User: The target is an RNA polymerase sigma factor from Clostridium, possibly just one domain of it: MQSKFEQLYDTYYDCVYRYIFVSVKNKRNAEDIIATVFTKIFENEDKIIEVETSKNWVFHIAYNTILDFHRKNSKVIYIENFLDIRSENFGYEGIVSS
The starting binder is this antibody Fv: VH: QVQLQQSDAELVKPGASVKISCKASGYTFYKSTVHWVKQKPEQGLEWIGYIAIALNKIKYNEKFKGKATLTADKSSSTAYMQLNSLTSEDSAVYFCKMSNYGYWGQGTTLTVSS VL: DIVMTQSQKFMSTSLGNRVSVTCKASQNVRKNLAWFQQKPGQSPKTLIYSATNRLSGVPDRFTGSGSGTDFTLTINNVQSEDLAEYFCQQGNNHPETFGGGTKLEIK

Computed backbone of the complex, before any changes:
Amino acid sequence: MQSKFEQLYDTYYDCVYRYIFVSVKNKRNAEDIIATVFTKIFENEDKIIEVETSKNWVFHIAYNTILDFHRKNSKVIYIENFLDIRSENFGYEGIVSS
Amino acid sequence: QVQLQQSDAELVKPGASVKISCKASGYTFYKSTVHWVKQKPEQGLEWIGYIAIALNKIKYNEKFKGKATLTADKSSSTAYMQLNSLTSEDSAVYFCKMSNYGYWGQGTTLTVSS
Amino acid sequence: DIVMTQSQKFMSTSLGNRVSVTCKASQNVRKNLAWFQQKPGQSPKTLIYSATNRLSGVPDRFTGSGSGTDFTLTINNVQSEDLAEYFCQQGNNHPETFGGGTKLEIK
């Protein structure tokens, strides 16, 4: 049986990786960022109510992790390219973490 | 096509430690989670925890924190569970399971005998 | 912890009959429920995941139903090789928990 973390991981890993890679265009950095994203999801697994409604929360975490990466590296330009995706992700319910 | 091969049965004394291995054959090991399950005839099945291989992150059943330690070696496609401070209550069959496709190892019998 | 209850410890039936194994969760587990078959001396084999989905290779005479707290595994046209113990497991909450099992005997 798959846990809620496992379901999100299987469903979103590849598309989150592609989303991150567009911004950072570096395999090593993209791997570090996606590891951070799914570690945050893993740590908050018990707060997930419904996997099917968690897409926006997953991409919200990805967006913020990309922002944190760019702040540390002073590469603000990539942040603007991702905002349109974030606005489409605001439909999730039942996620208590923020 | 995925097969999970567990290490052989163990007979150990109380207070000892044991490390049970679970070797995967197949491409999916890196993207998988490996669960560990304890089975006793009278007490049924208990979930010990899982390791998310790609993240090297572990969730434990609180009951097994301090008793079990889960690790993995990506280069050998092997997951491990170490059981510490063994007592007769730890005598059981232990299974590994990959969550993807529901593959189960054959089980490892642990007997803790004074 | 979520308690999974299989109220029938033993069931007996004849070849060709239909049997239903029930499982009740102490809390809503949505559809995060699996069914396993375990034959004597063997490791468990996954039959059903997500309450209703048969794993590849599982005969279509095995059917899962239910959601929330009440779940059923139905075996139609029972065959001799269906002699086994059947367990449910929820994965909605940690710790993941199993039912106590139902042993199916075939006369």
Where do they meet?

Reply: The antibody covers the target's N-terminal residues and nearby helical surface, including M1, Q2, F5, E6, F38, F42 and E45. Antibody residues carry H: or L: for heavy or light chain, numbered sequentially along each, and target residues have no prefix. Every structure and binding outcome here is computed, not measured.

User: What happens with Y to E at position H:50, together with S to D at position L:50?

Reply: H:Y50 rests against F42 and hydrogen-bonds to E45, while L:S50 only grazes M1. The pair is predicted to be severely damaging, and no reliable bound structure emerges. Trading an aromatic ring for a negative charge near E45 is a plausible cause, though the two mutations cannot be separated.

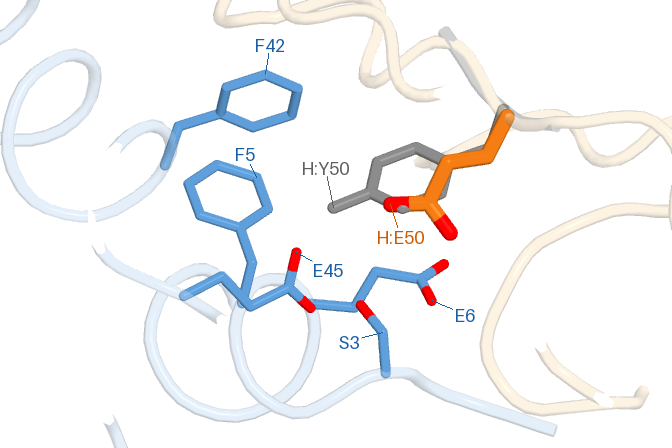
Y to E at position H:50, overlaid on the starting pose near F42 and E45, with the old side chain gray, the new one orange and target residues blue. Only one of the repeated predictions is pictured each time, with dashes for its possible hydrogen bonds; some don't hold up in repeat predictions, and the text doesn't count them.

User: How about S to D at position H:99 with E to D at position L:96?

Reply: H:S99 hydrogen-bonds to E6, and L:E96 sits near that same acid despite sharing its charge. This step is predicted to be very damaging, leaving the binding pose uncertain. It keeps one carboxylate near E6 and adds another, so repulsion is a likely explanation.

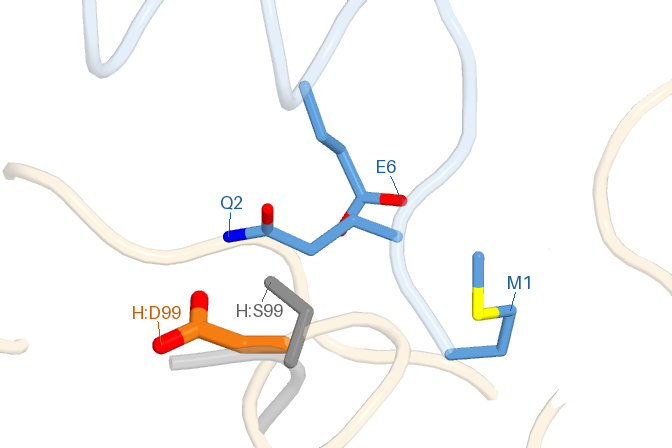
S to D at position H:99, overlaid on the starting pose near Q2 and E6.

User: And Y to F at position H:30 with H to Y at position L:94?

Reply: H:Y30 has no consistent partner, and L:H94 just brushes S3, E45 and D46. The combination is predicted to be advantageous and becomes the current lead. L:Y94 lies against S3 and E45 and hydrogen-bonds to both, H:F30 skims Y9 and Y13, and H:K31 settles against Y13. Tyrosine's longer reach probably helps, but neither mutation is tested alone.

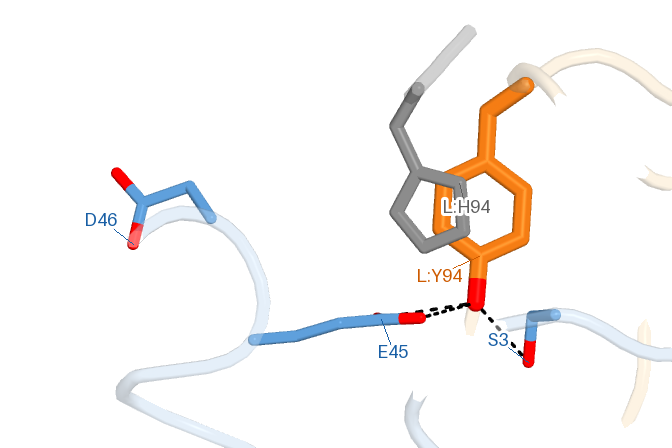
H to Y at position L:94, with S3, E45 and D46.

User: What about H to R at position H:35 plus S to T at position H:99?

Reply: Both original residues hydrogen-bond to E6. Replacing them is predicted to be highly damaging. H:R35 does form a salt bridge with E6, but H:T99 loses its bond and makes only faint contact with Q2 and D10. E6 may need closely fitted small partners more than an opposite charge.

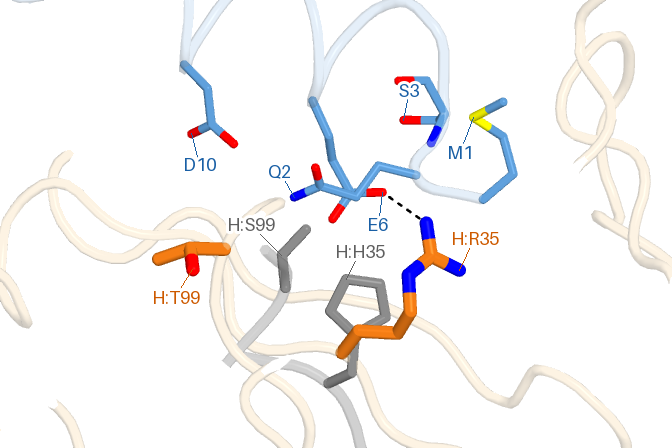
H to R at position H:35 and S to T at position H:99, with Q2, E6 and D10.

User: How does L to I at position H:55 fare alongside K to D at position H:57?

Reply: In the current lead, H:L55 nestles against F5, A35 and F38, while H:K57 lies along F42 and forms a salt bridge with E43. The prediction is that this is strongly damaging, with no dependable pose. Aspartate would repel E43, and isoleucine's branching may fit poorly, so either could be responsible.

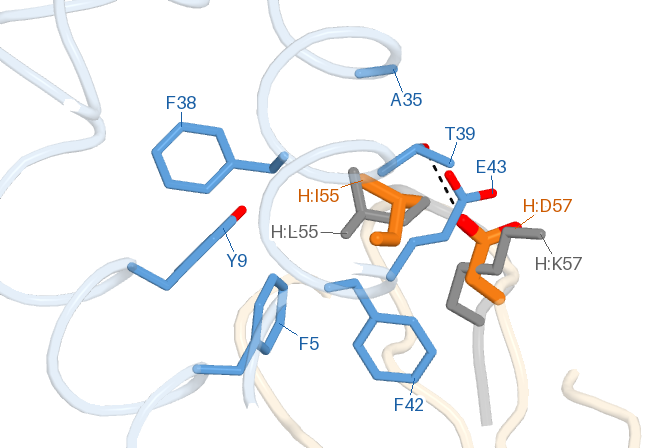
L to I at position H:55 and K to D at position H:57, with F5, F38, F42 and E43.

User: What does K to Y at position H:59 do?

Reply: H:K59 leans on F42 and pairs its charge with E45. The mutation is predicted to be damaging. The tyrosine hardly reaches F42 and the salt bridge is gone, which apparently outweighs new packing of H:H35 against E6 and H:Y50 against F5. Lysine seems to suit this spot by offering both a nonpolar stem and a positive tip.

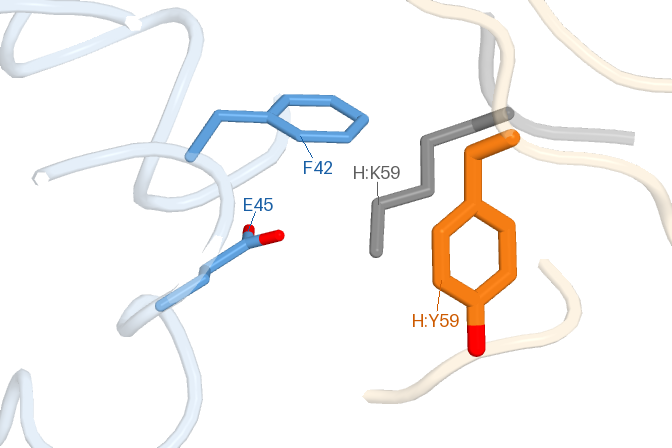
K to Y at position H:59, with F42 and E45.

User: And N to S at position H:100?

Reply: H:N100 hydrogen-bonds to Q2 and D10. This mutation alone is predicted to be severely damaging, and the antibody cannot be placed with confidence. Serine is probably too short to stand in for the amide.

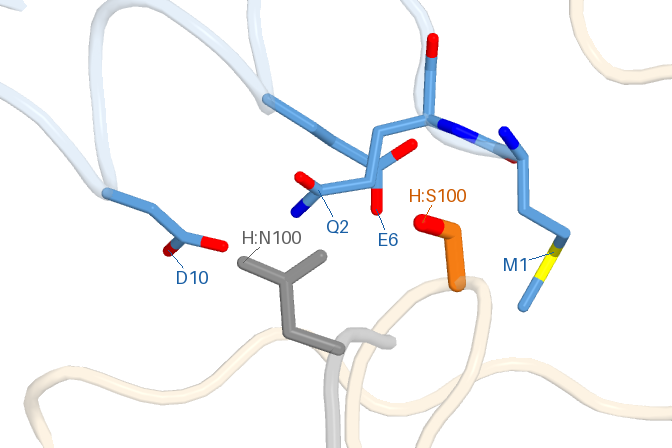
N to S at position H:100, overlaid on the current lead's pose near Q2 and D10.

User: Suppose we take L to D at position H:55 with K to Y at position H:57?

Reply: These are again the leucine against F5, A35 and F38 and the lysine touching F42 and E43. The pair is predicted to be very damaging, with no trustworthy complex. It puts a charge on a hydrophobic patch and removes the partner of E43, and either could be costly.

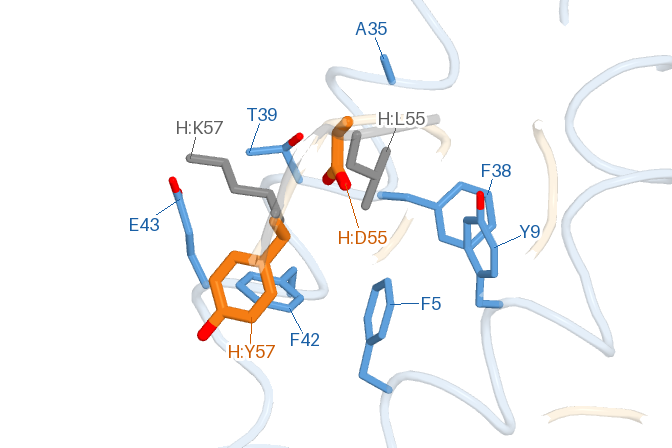
L to D at position H:55 and K to Y at position H:57, overlaid on the current lead's pose near F5, F38, F42 and E43.

User: What comes of A to V at position H:52?

Reply: H:A52 makes only glancing contact with F5. Valine is predicted to be advantageous, and this design takes over as the current lead. H:V52 fits against F5, Y9 and F42, so its extra methyl groups likely fill a gap among these aromatic rings.

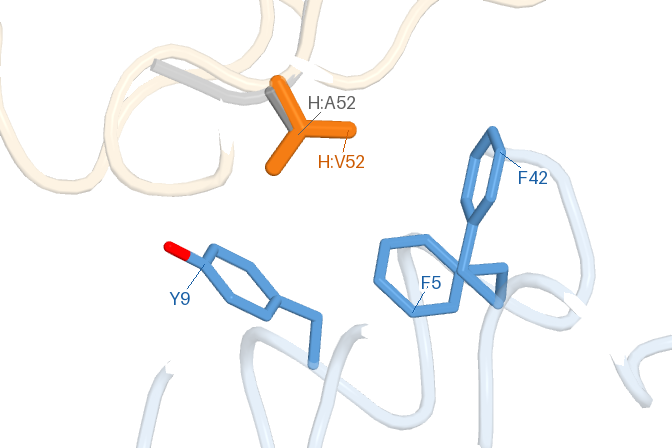
A to V at position H:52, with F5, Y9 and F42.

User: And K to D at position H:31?

Reply: H:K31 runs along Y13 and forms a salt bridge with D14. Reversing its charge is predicted to be strongly damaging. H:D31 loses the Y13 contact and sits close to D14, presumably turning attraction into repulsion.

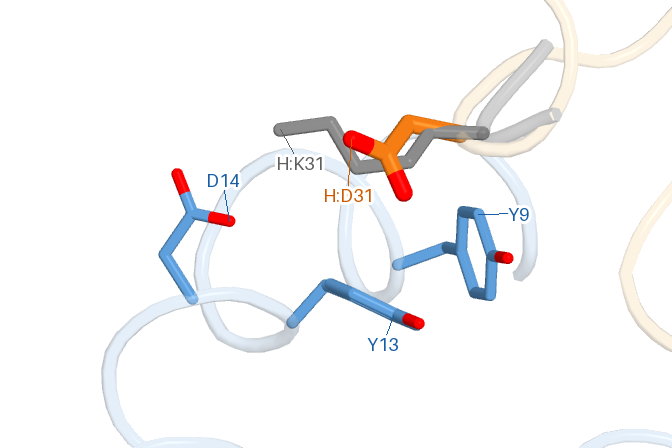
K to D at position H:31, with Y13 and D14.

User: What of A to Y at position L:34 with Q to Y at position L:89?

Reply: Both original side chains touch M1. The tyrosines are predicted to be tolerated, with no real change, so the current lead stays. Both contact M1, which also gains H:H35 and H:V37 as partners, but L:N32 leaves M1 and L:Y94 loses its bond to S3. Gains and losses appear to cancel.

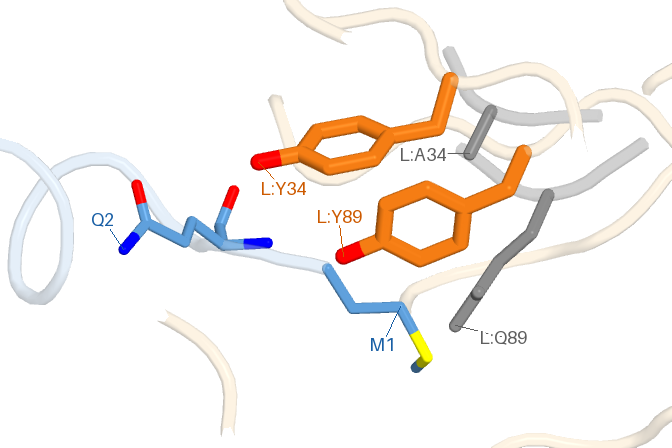
Q to Y at position L:89 and A to Y at position L:34, with M1 and Q2.

User: How about L to M at position H:55 with L to I at position L:33?

Reply: H:L55 covers F5, A35 and F38, and L:L33 only grazes M1. This step is predicted to be tolerated, without enough difference to be kept. H:M55 extends to T39 and F42 as well, while L:I33 stays marginal. Other contacts shift both ways: H:F30 gains Y13, for example, and H:V52 loses F42. A flexible hydrophobic side chain seems an adequate substitute for H:L55.

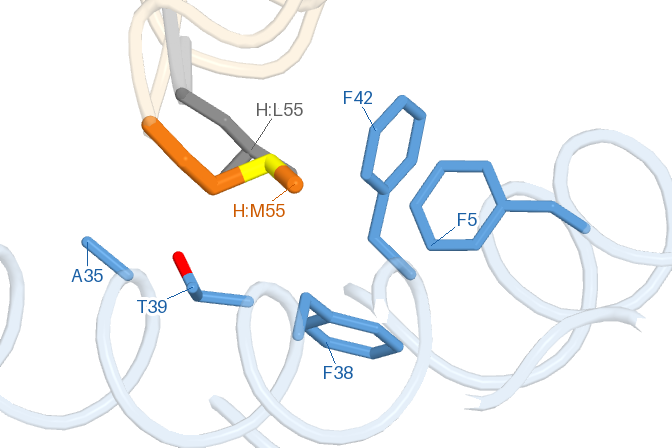
L to M at position H:55, with F5, A35, F38, T39 and F42.

User: And A to L at position H:54 with I to A at position H:58?

Reply: H:A54 just brushes Y9, as H:I58 does F42. Together the mutations are predicted to be advantageous, and both enter the current lead. H:L54 reaches Y13 and A35, and H:F30 closes against Y13, although H:K57 loses its salt bridge with E43. H:A58 remains peripheral. Added hydrophobic contact is the likeliest reason, though the leucine is not tested separately.

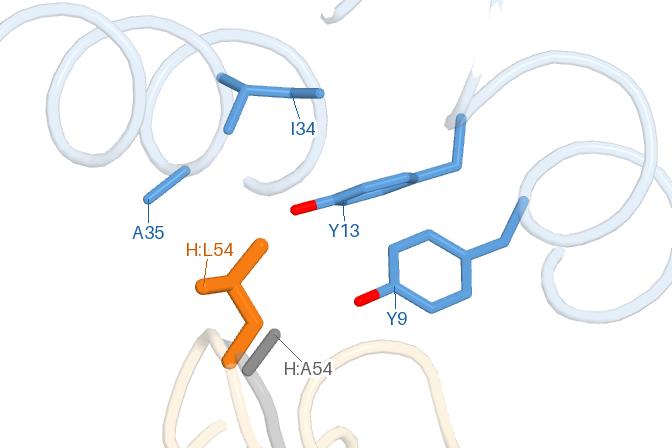
A to L at position H:54, with Y9, Y13 and A35.

User: What about K to R at position H:31 and G to S at position L:91?

Reply: H:K31 engages Y13 and D14, while L:G91 lightly touches M1, Q2 and S3. The pair is predicted to be tolerated, an even trade that is not carried forward. H:R31 keeps both of lysine's interactions, suggesting that a long positive side chain is what counts. L:S91 contacts M1 and Q2 and bonds to the Q2 backbone, but L:N32 swaps that backbone for Q7, and H:F30 and H:L54 slip off Y13.

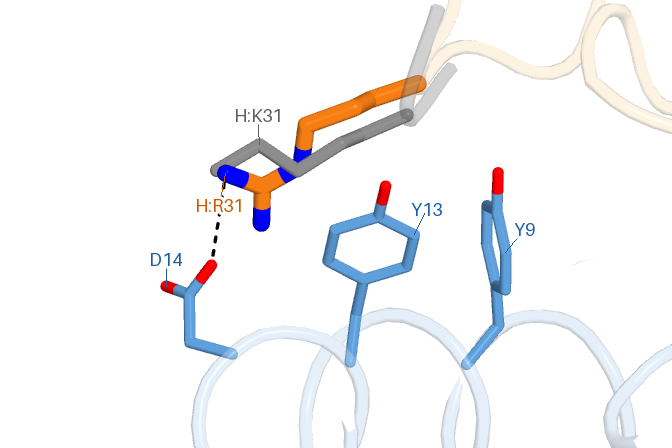
K to R at position H:31, with Y13 and D14.

User: And F to L at position H:30 with L to R at position H:54?

Reply: Both original residues lie against Y13, and H:L54 also meets A35. The prediction is that these are tolerated, with little change, and the current lead stands. H:R54 keeps Y13 and hydrogen-bonds to Y9, H:L30 only skims Y9, and H:K31 loses its Y13 contact. The new bond may offset the lost packing, so H:54 apparently need not be strictly hydrophobic.

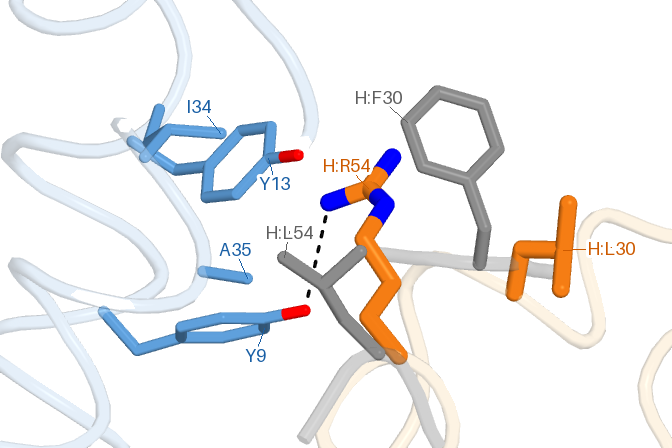
L to R at position H:54 and F to L at position H:30, with Y9, Y13 and A35.

User: What does Y to W at position L:94 do?

Reply: L:Y94 rests against S3 and E45 and hydrogen-bonds to E45. Tryptophan is predicted to be damaging. It finds no lasting partner, and L:N32 loses its bond to the Q2 backbone. Tyrosine's shape and hydroxyl probably matter more than aromatic bulk.

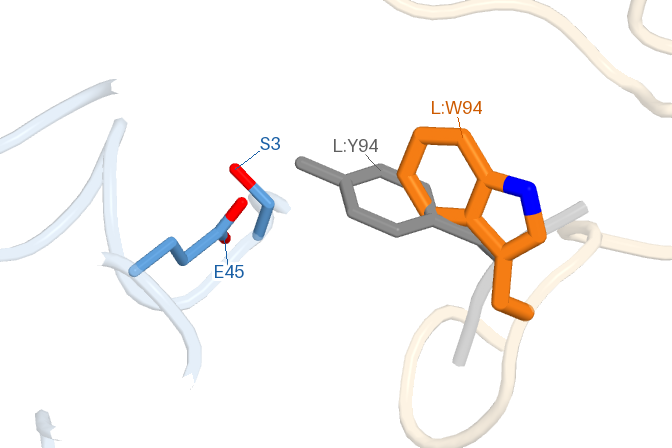
Y to W at position L:94, with S3 and E45.

User: And T to S at position L:52?

Reply: L:T52 has no regular contact with the target. The mutation is predicted to be tolerated, essentially neutral, and is not kept. Serine makes no stable contact either. H:F30 loses touch with Y13, which nothing at the mutated position explains.

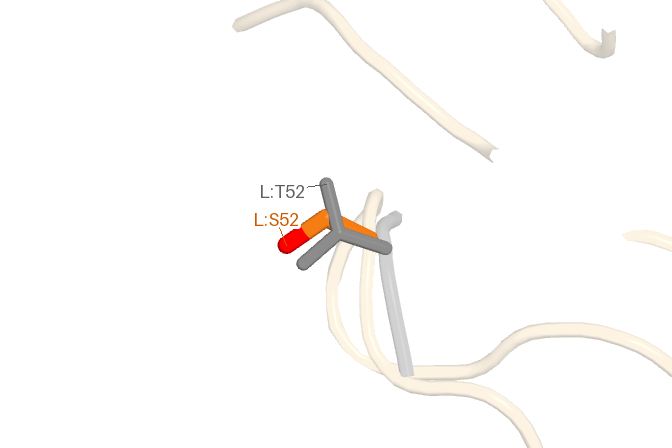
T to S at position L:52, with no target residue close enough to be drawn.

User: Which design comes out best overall?

Reply: It is the current lead, carrying H:F30, H:V52, H:L54, H:A58 and L:Y94. Its modelled interface is confident, and it is predicted to bind far better than the starting antibody.
Its sequence is: VH: QVQLQQSDAELVKPGASVKISCKASGYTFFKSTVHWVKQKPEQGLEWIGYIVILLNKAKYNEKFKGKATLTADKSSSTAYMQLNSLTSEDSAVYFCKMSNYGYWGQGTTLTVSS VL: DIVMTQSQKFMSTSLGNRVSVTCKASQNVRKNLAWFQQKPGQSPKTLIYSATNRLSGVPDRFTGSGSGTDFTLTINNVQSEDLAEYFCQQGNNYPETFGGGTKLEIK

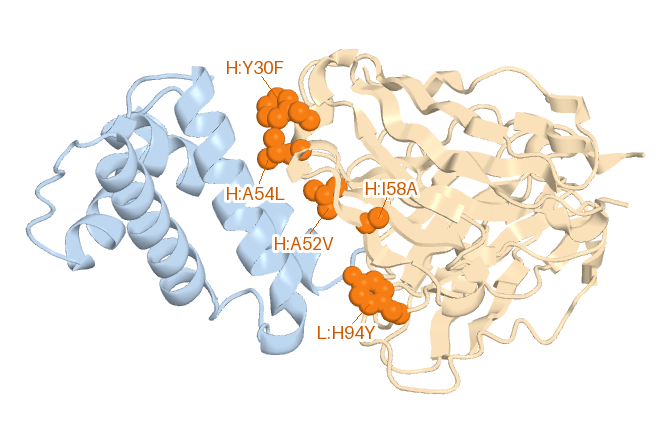
The whole final complex, with the target pale blue, the binder pale orange and side chains that differ from the start as orange spheres.

User: What does this target want from a binder?

Reply: The predictions favor hydrophobic coverage of F5, Y9, Y13, A35, F38 and F42: valine at H:52, leucine or methionine at H:55, and a long side chain such as leucine at H:54, with tyrosine retained at H:50. They favor positive partners for the surrounding acids, with lysine or arginine at H:31 for D14 and lysine at H:59 for E45. They also favor fitted hydrogen bonds, from H:T33 and H:H35 to E6, H:N100 to Q2 and L:Y94 to E45. The residues around M1 accept more variety, with no predicted gain.

The predictions argue against aspartate at H:31, serine at H:100, tyrosine at H:59 and tryptophan at L:94. Less certainly, since the evidence comes from paired mutations, they also argue against disturbing the partners of E6 or adding acids at H:50, H:55, H:57 or H:99.